Designing a nanobody against a crustacean sperm-associated antigen 7 homolog

A lone histidine sits on a helix of the sperm-associated antigen 7 homolog from Eumalacostraca, among greasy side chains and a few charged ones. This was the site for a 113-residue nanobody. The structures and binding effects described here were predicted by computer, not measured in a laboratory.

Target sequence, possibly a single domain: MDLLDSIMSKMAKPPSIDDKQKKLMREQQKVLDEARSKEREELSKFRRQMEQRVHSFILDDRLEKLRLEPMEQVARSVVRDVADVAGLTTYTFGVEGEDRYVMLFKKDYPLDERELHAYRNGLEWDPAQAQRLTAQLAEAQR

Starting nanobody: QVQLQESGGGLVQPGGSLRLSCAASGTIFNLIIAGWYRQAPGKERELVASIFNGSVTYYAESVEGRFTISRDNVKNTLYLQMNSLKPEDTAMYYCRDFPNNSWGQGTQVTVSS

Structure prediction before any mutation:
């Protein structure tokens, strides 16, 4: 066996650029798959927590509405799905990327446009104050 | 017109058992988010047990360990298994579907010697 054959035999097995690219692509796919799996686990946990909150809200007959904390779009989508299963009405208020939140209402709550208008403008709803303002406007226009 | 129908009530001795059933007429109610209430004479209606999306979510302290709420997915029927019954369990028992806020007519449970 001569030296050239020995060298050629070893050189015939070095890793190629294509083999390194394939290995890198498999590692990248594995990282992506792990990230997707972790995201699904976190969303499932959040959904279960939200179901508990919605259930408590439903069981308390004295409550008519529930304002939830600001959330990102994916979390708000989970909230809307949970609320739909529970027969609740949902509205979204606030500004995307800042304080956008979902508010839940029981099915039979008599929601009117004055209340919605208040929430859309970042105000609290006070039916007694709304009645006073209506009366003040009517008096001023006499 | 009856939308939810309770059955399985009756007269039973202390320590006895009864199984209540709640079935819906038609397809409007699925009883996935539902519960059992009871009302004794002279008292306010109280929640006894509830289920949400296939999971038990509540038992009143006075019935925990003795009562079991369950649902049959095939029959679309809500159950309340009542064991070790006591005279204080005497009441009219009602089924409630939470999303539609709908009640049955009730079934009487009387625990007396």
């Amino acid at each position: 066996m001569d030296l050239l054959d020995s060298i050629m035999s070893k050189m015939a097995k070095p890793p190629s650029i294509d083999d390194k690219q394939k290995k890198l692509m498999r590692e990248q796919q594995k990282v992506l798959d792990e990230a997707r799996s972790k995201e699904r686990e976190e969303l499932s946990k959040f959904r279960r927590q939200m179901e508990q909150r919605v259930h408590s809200f439903i069981l308390d007959d004295r409550l008519e509405k529930l304002r939830l904390e600001p959330m990102e779009q994916v979390a708000r989508s989970v909230v809307r799905d949970v609320a739909d299963v529970a027969g609740l009405t949902t509205y979204t208020f606030g500004v995307e990327g800042e304080d956008r939140y979902v508010m839940l209402f029981k099915k039979d709550y008599p929601l009117d446009e004055r209340e919605l208008h208040a929430y859309r403008n970042g105000l609290e709803w006070d039916p007694a104050q709304a009645q006073r303002l209506t009366a003040q406007l009517a008096e001023a226009q006499r | 017109q009856v939308q939810l129908q309770e059955s399985g009530g009756g007269l039973v001795q202390p320590g006895g058992s009864l199984r209540l059933s709640c079935a819906a007429s038609g397809t409007i109610f699925n009883l996935i988010i539902a519960g059992w209430y009871r009302q004794a004479p002279g008292k306010e209606r109280e929640l006894v047990a509830s289920i949400f999306n296939g999971s038990v979510t509540y038992y009143a302290e006075s019935v925990e360990g003795r009562f079991t709420i369950s649902r049959d997915n095939v029959k679309n029927t809500l159950y309340l298994q009542m064991n070790s019954l006591k005279p204080e369990d005497t009441a009219m028992y009602y089924c409630r579907d939470f999303p539609n806020n709908s009640w049955g007519q009730g079934t009487q449970v009387t625990v007396s010697s």

Numbering runs sequentially along each chain and follows no antibody scheme. In the starting model, the nanobody's CDR2 loop met the target's His55 and Glu51, CDR1 touched Val85 and Ala86, and CDR3 reached from Leu59 and Asp61 to Lys107. Each candidate was made from the working design, the best so far, and compared with it.

1. Variant p.Thr57Leu/p.Pro99Ile showed a large predicted loss in affinity. The nanobody's Thr57, in CDR2, had hydrogen-bonded to the target's His55, while Pro99, in CDR3, had rested on the target's Ala86. The edits removed a hydroxyl and a ring that stiffens the backbone. Either might have mattered, but no reliable complex emerged to show which.

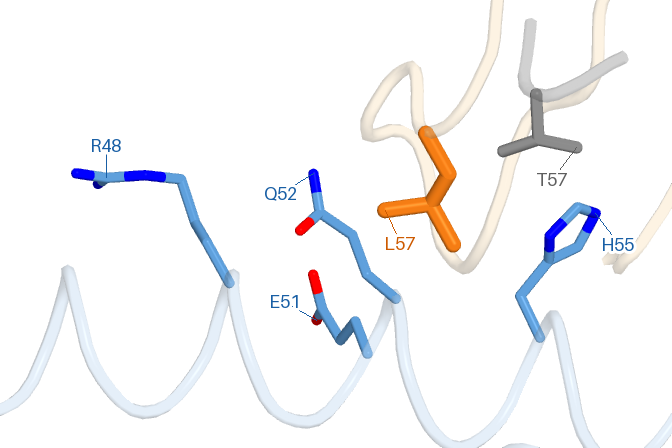
Close-up of p.Thr57Leu near the target's Arg48, Glu51, Gln52 and His55, with the old side chain gray, the new one orange and target residues blue. Throughout, dashed lines are the polar contacts of just the one model drawn; the discussion ignores those that don't recur across predictions.

2. For p.Thr57Trp/p.Asn100Ser, the computation gave much weaker binding and no dependable pose. Tryptophan could not reproduce the threonine's hydroxyl bond to the target's His55, and serine may have been too short to reach the target's Lys107 as Asn100 had from CDR3. The starting sequence remained the working design.

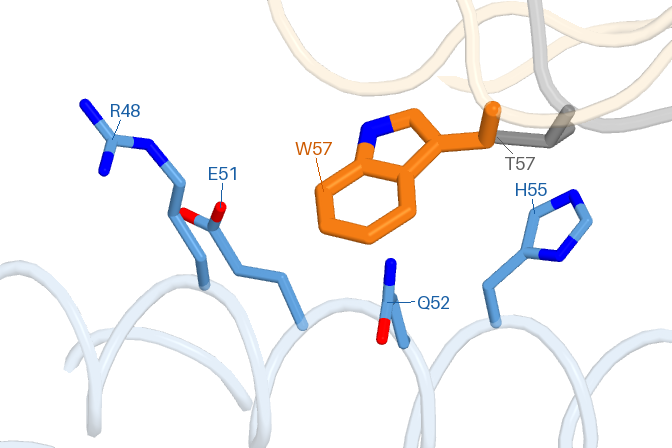
The p.Thr57Trp edit beside the target's Arg48, Glu51, Gln52 and His55.

3. Predicted affinity after p.Ile33Ala/p.Tyr58Ile improved greatly. In CDR1, Ile33 had leaned on the target's Val85 and Ala86, whereas alanine only grazed the surface. In CDR2, Tyr58 had lacked a steady partner, but isoleucine settled against the target's His55 and Leu59. The nanobody's Ser50, Phe52 and Val56 also gained contacts with the target's Leu59, Val85 and Gln52, respectively, although Thr57 lost its hold on His55. The smaller side chains may together have let CDR2 sit more snugly, and this became the working design.

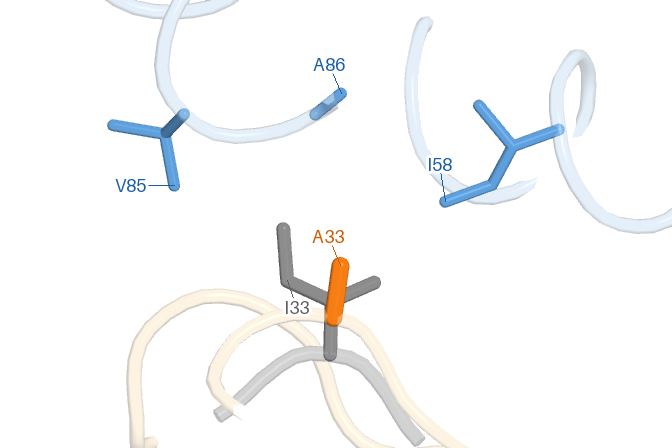
The p.Ile33Ala edit with the target's Ile58, Val85 and Ala86.

4. The pair p.Ser50Tyr/p.Thr57Gln was expected to leave the nanobody binding far less tightly. Ser50, in CDR2, had hydrogen-bonded to the target's His55 and nestled against Leu59, while Thr57 now only brushed the histidine. No convincing pose formed. A tyrosine ring may have been too much for the serine's close quarters, though the glutamine could have contributed.

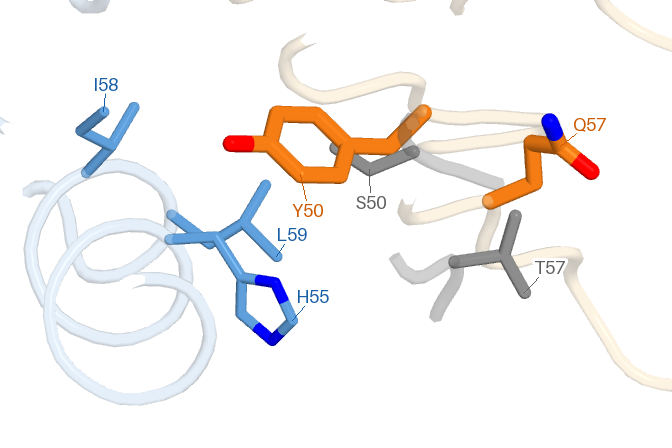
The p.Ser50Tyr/p.Thr57Gln edits near the target's His55, Ile58 and Leu59.

5. With p.Arg96Asp/p.Pro99Met, modelled binding suffered badly, and the nanobody could not be placed with confidence. Its Arg96, in CDR3, had formed a salt bridge with the target's Asp61, so aspartate plausibly turned attraction into repulsion. At the same time, flexible methionine replaced the proline lying against the target's Ala86 and Gly87.

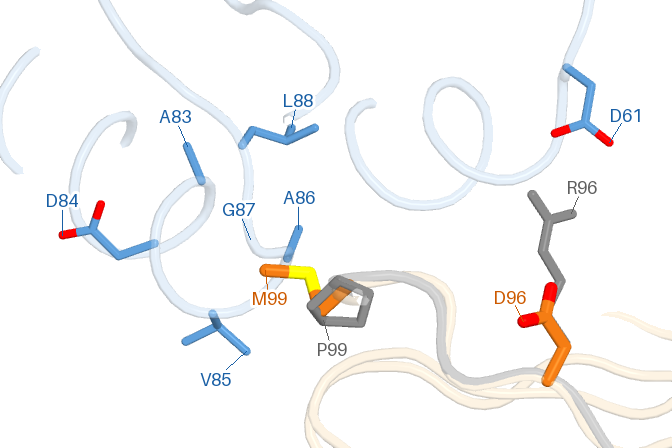
The p.Arg96Asp/p.Pro99Met variant laid onto the earlier pose, with the target's Asp61 and the stretch from Ala83 to Leu88.

6. Variant p.Thr57Ser/p.Ile58Tyr brought a steep drop in computed affinity, with no trustworthy pose. The nanobody's Thr57 had been marginal, but its Ile58 had covered the target's His55 and Leu59. Tyrosine had found no steady contact from this position in the starting design, so its return was the likelier culprit.

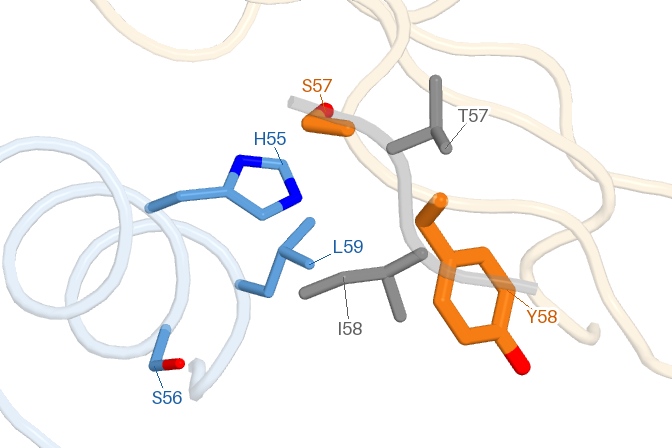
The p.Thr57Ser/p.Ile58Tyr edits beside the target's His55, Ser56 and Leu59.

7. The calculation for p.Val56Ser/p.Pro99Ile pointed to weaker binding. In CDR2, Val56 had touched the target's Gln52 and His55. Serine gave up Gln52 but added hydrogen bonds to His55, one involving backbone. Ile99 kept the proline's contact with the target's Ala86 and lost Gly87. Poorer fit or lost rigidity in CDR3 may have outweighed the new bonds, and the pair was dropped.

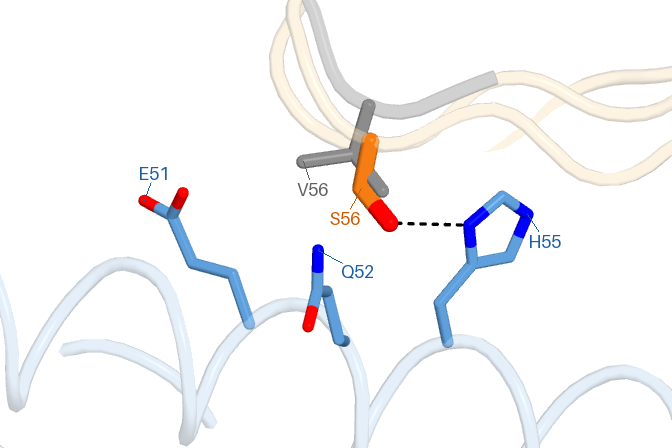
The p.Val56Ser edit with the target's Glu51, Gln52 and His55.

8. Modelled affinity after p.Phe52Ile/p.Ile58Thr was sharply reduced, and no credible complex appeared. The nanobody's Phe52 had spanned two target helices, touching Glu51, Val54 and His55 on one and Val82, Val85 and Ala86 on the other. Isoleucine probably could not cover that ground, while threonine offered less greasy surface to the target's Leu59.

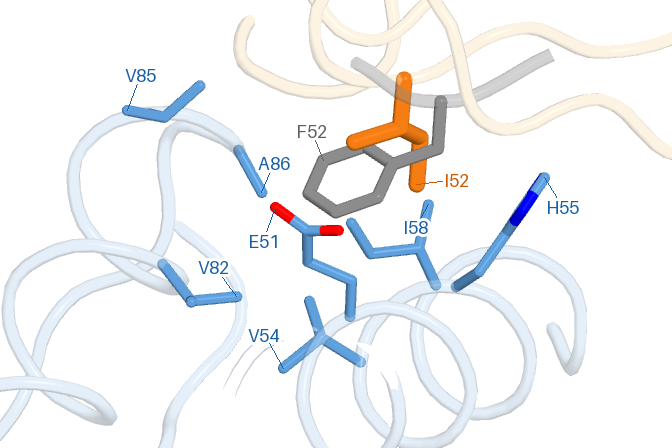
The p.Phe52Ile edit among the target's Glu51, Val54, His55, Ile58, Val82, Val85 and Ala86.

9. By prediction, p.Ile51Tyr/p.Val56Ser left the nanobody binding more tightly. Its residue 51, in CDR2, scarcely met the target's His55 before or after, whereas Ser56 again hydrogen-bonded to it. The nanobody's Phe52 reached the target's Ile58 and its Ser55 bonded to Glu51, though Asn100 let go of Lys107. The serine at 56 had also appeared in candidate 7, which suggested that the accompanying edit mattered. Both edits joined the working design.

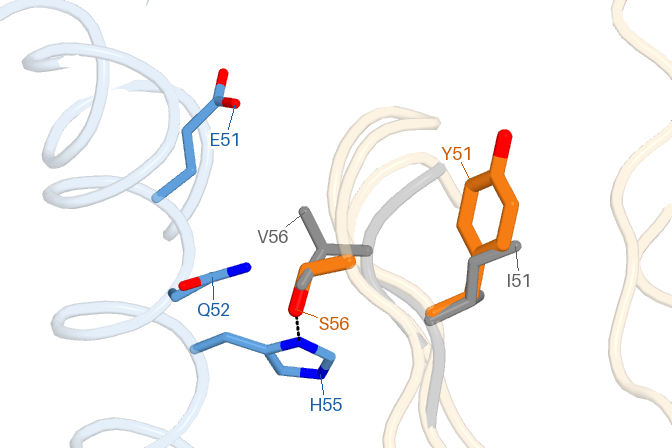
The p.Ile51Tyr/p.Val56Ser edits near the target's Glu51, Gln52 and His55.

10. As for p.Ser50Glu/p.Phe98Leu, predicted binding suffered heavily, without a reliable pose. Glutamate put a long, charged side chain where the small serine had fitted against the target's His55 and Leu59. In CDR3, leucine replaced a ring that had lain on the target's Ile58 and Leu59. Either could have disturbed this largely hydrophobic patch.

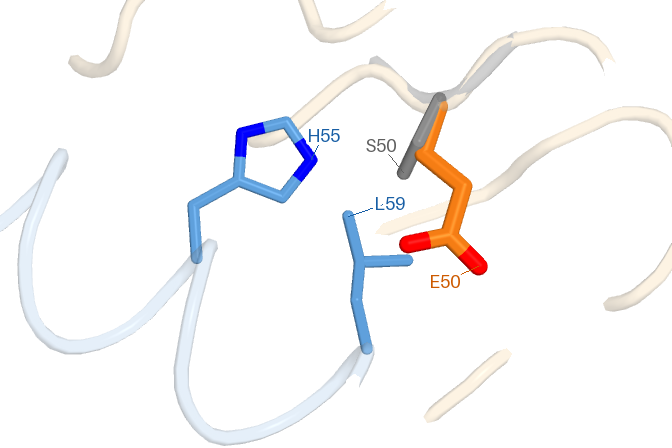
The p.Ser50Glu edit laid onto the earlier pose, beside the target's His55 and Leu59.

11. Variant p.Tyr51Phe/p.Arg96Ser registered a large loss in computed affinity and gave no dependable complex. The first edit merely took a hydroxyl from a residue that hardly touched the target. The second removed the positive charge paired with the target's Asp61. As in candidate 5, the missing salt bridge was a plausible cause, although neither candidate tested it alone.

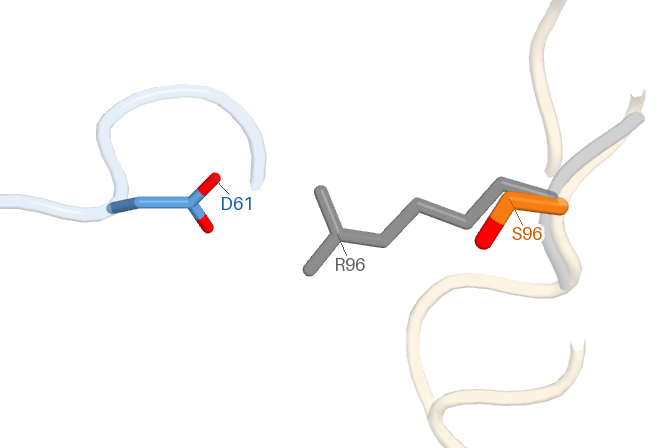
The p.Arg96Ser edit laid onto the earlier pose, opposite the target's Asp61.

12. Computation on p.Ser55Thr/p.Asn101Ile indicated weaker binding. In CDR2, Thr55 kept the serine's hydrogen bond to the target's Glu51 and added packing against it. In CDR3, Ile101 pressed on the target's Asp108, which asparagine had only skimmed. A greasy group beside a carboxylate may have been costly, despite the extra contact. The working design stayed as it was.

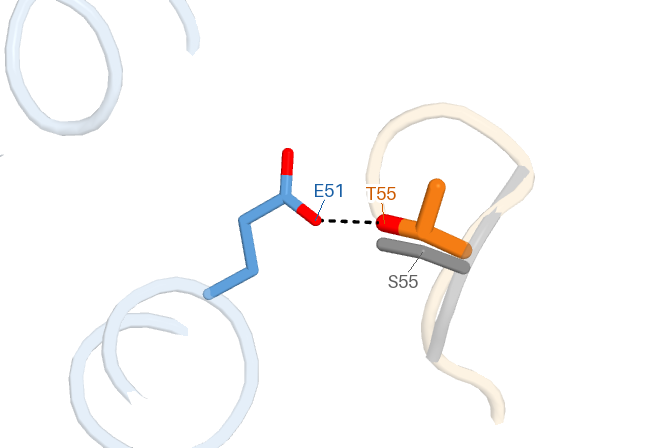
The p.Ser55Thr edit beside the target's Glu51.

13. Expected affinity after p.Ile32Lys/p.Ser55Thr improved. Thr55 again both bonded to and packed against the target's Glu51. In CDR1, Lys32 largely gave up the isoleucine's contact with the target's Val85, which the nanobody's Ala33 picked up. The contacts did not explain what lysine contributed, but the comparison with candidate 12 cast further suspicion on Ile101. This pair was carried into the working design.

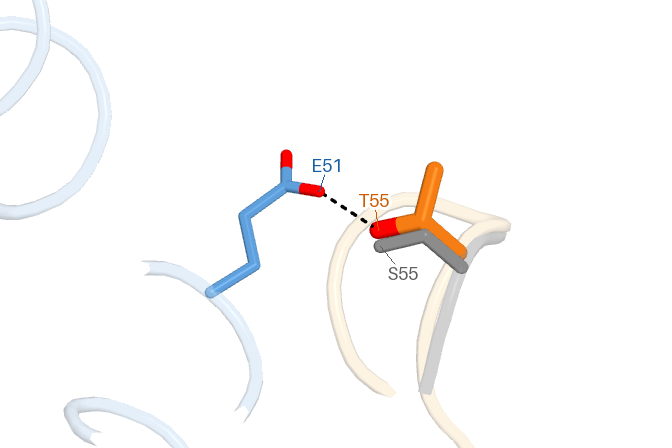
The p.Ser55Thr edit and the target's Glu51.

14. In the models, p.Phe52Leu/p.Pro99Ile left the nanobody binding much less tightly. Leu52 still touched the target's His55, Val85 and Ala86 but lost Glu51, Val54, Ile58 and Val82. The nanobody's Asn53 lost its bond to Glu51, and Ala33 slipped off Val85. Ile99 retained the proline's contacts, so the missing aromatic ring looked like the main cause, though every candidate carrying Ile99 had fared poorly.

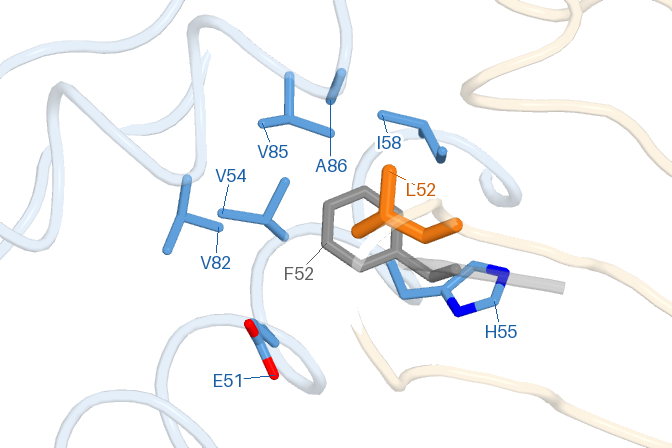
The p.Phe52Leu edit among the target's Glu51, Val54, His55, Ile58, Val82, Val85 and Ala86.

15. With p.Thr57Tyr/p.Ile58His, computed binding was essentially unaffected. Like threonine, Tyr57 made only glancing contact with the target's His55, so bulk alone was unlikely to rule out a residue here. The nanobody's His58 kept the contact with Leu59 but not His55, while its Ser56 gained one with the target's Gln52. These shifts may have balanced out, and the edits were not kept.

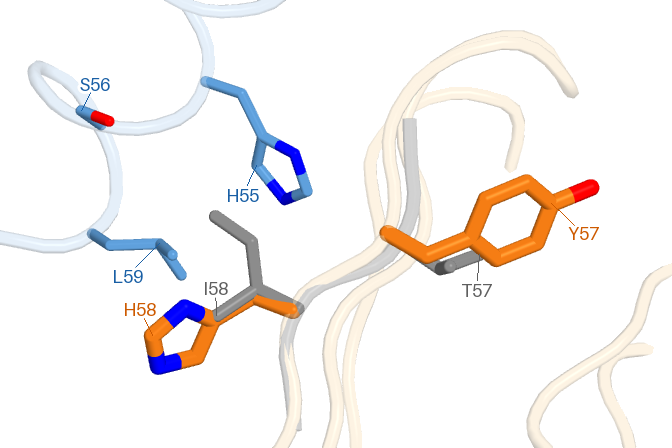
The p.Thr57Tyr/p.Ile58His edits near the target's His55, Ser56 and Leu59.

16. Variant p.Ser50Gly/p.Ser56Arg produced a large predicted fall in affinity, and no convincing pose. Both nanobody serines had hydrogen-bonded to the target's His55. Glycine had no side chain to offer, and arginine was probably too long to take over such a close contact, so the histidine may have lost both partners at once.

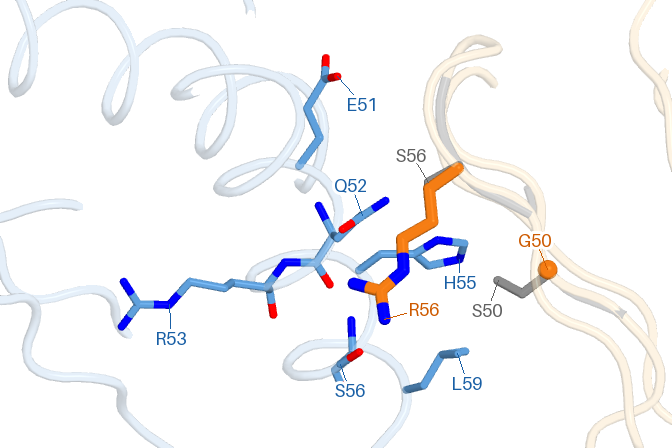
The p.Ser50Gly/p.Ser56Arg variant laid onto the earlier pose, with the target's Glu51, Gln52, Arg53, His55, Ser56 and Leu59.

The best design overall was candidate 13, carrying p.Ile32Lys/p.Ile33Ala/p.Ile51Tyr/p.Ser55Thr/p.Val56Ser/p.Tyr58Ile. It was predicted to bind far better than the starting nanobody, with a confidently modelled interface in which the bond from its Asn100 to the target's Lys107 was present again.

Final nanobody: QVQLQESGGGLVQPGGSLRLSCAASGTIFNLKAAGWYRQAPGKERELVASYFNGTSTIYAESVEGRFTISRDNVKNTLYLQMNSLKPEDTAMYYCRDFPNNSWGQGTQVTVSS

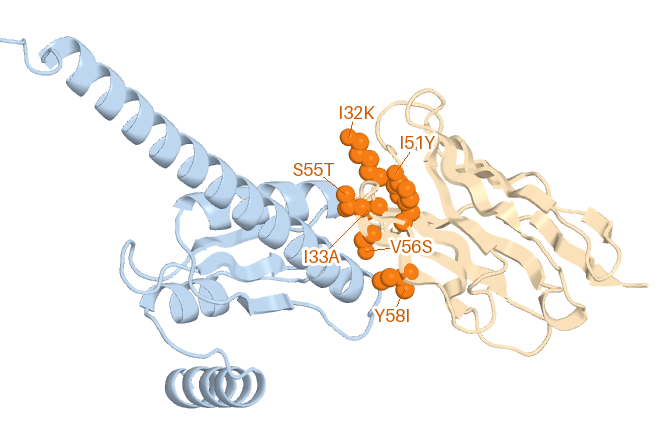
The whole final complex, with the target pale blue, the nanobody pale orange and side chains that differ from the start as orange spheres.

Because edits came in pairs, the lessons for single positions remained inferences. The predictions favored a broad aromatic ring at nanobody position 52, bridging the target's two helices, and small hydroxyl side chains at 50 and 56 to bond with the target's His55. The target's Leu59 was well served by the nanobody's Leu47, Ile58 and Phe98, although histidine at 58 was tolerated alongside Tyr57. Against the target's Val85, Ala86 and Gly87, the favored design used compact Ala33 and Pro99.

Around that core, the predictions favored polar partners for the target's charges: the nanobody's Asn53 and Thr55 for Glu51, Arg96 for Asp61, and Asn100 for Lys107. The changes they argued against were shrinking the nanobody's Phe52, replacing its Ser50 or Pro99, removing the positive charge at 96, putting tyrosine or threonine at 58 or arginine at 56, and setting a greasy residue at 101 against the target's Asp108.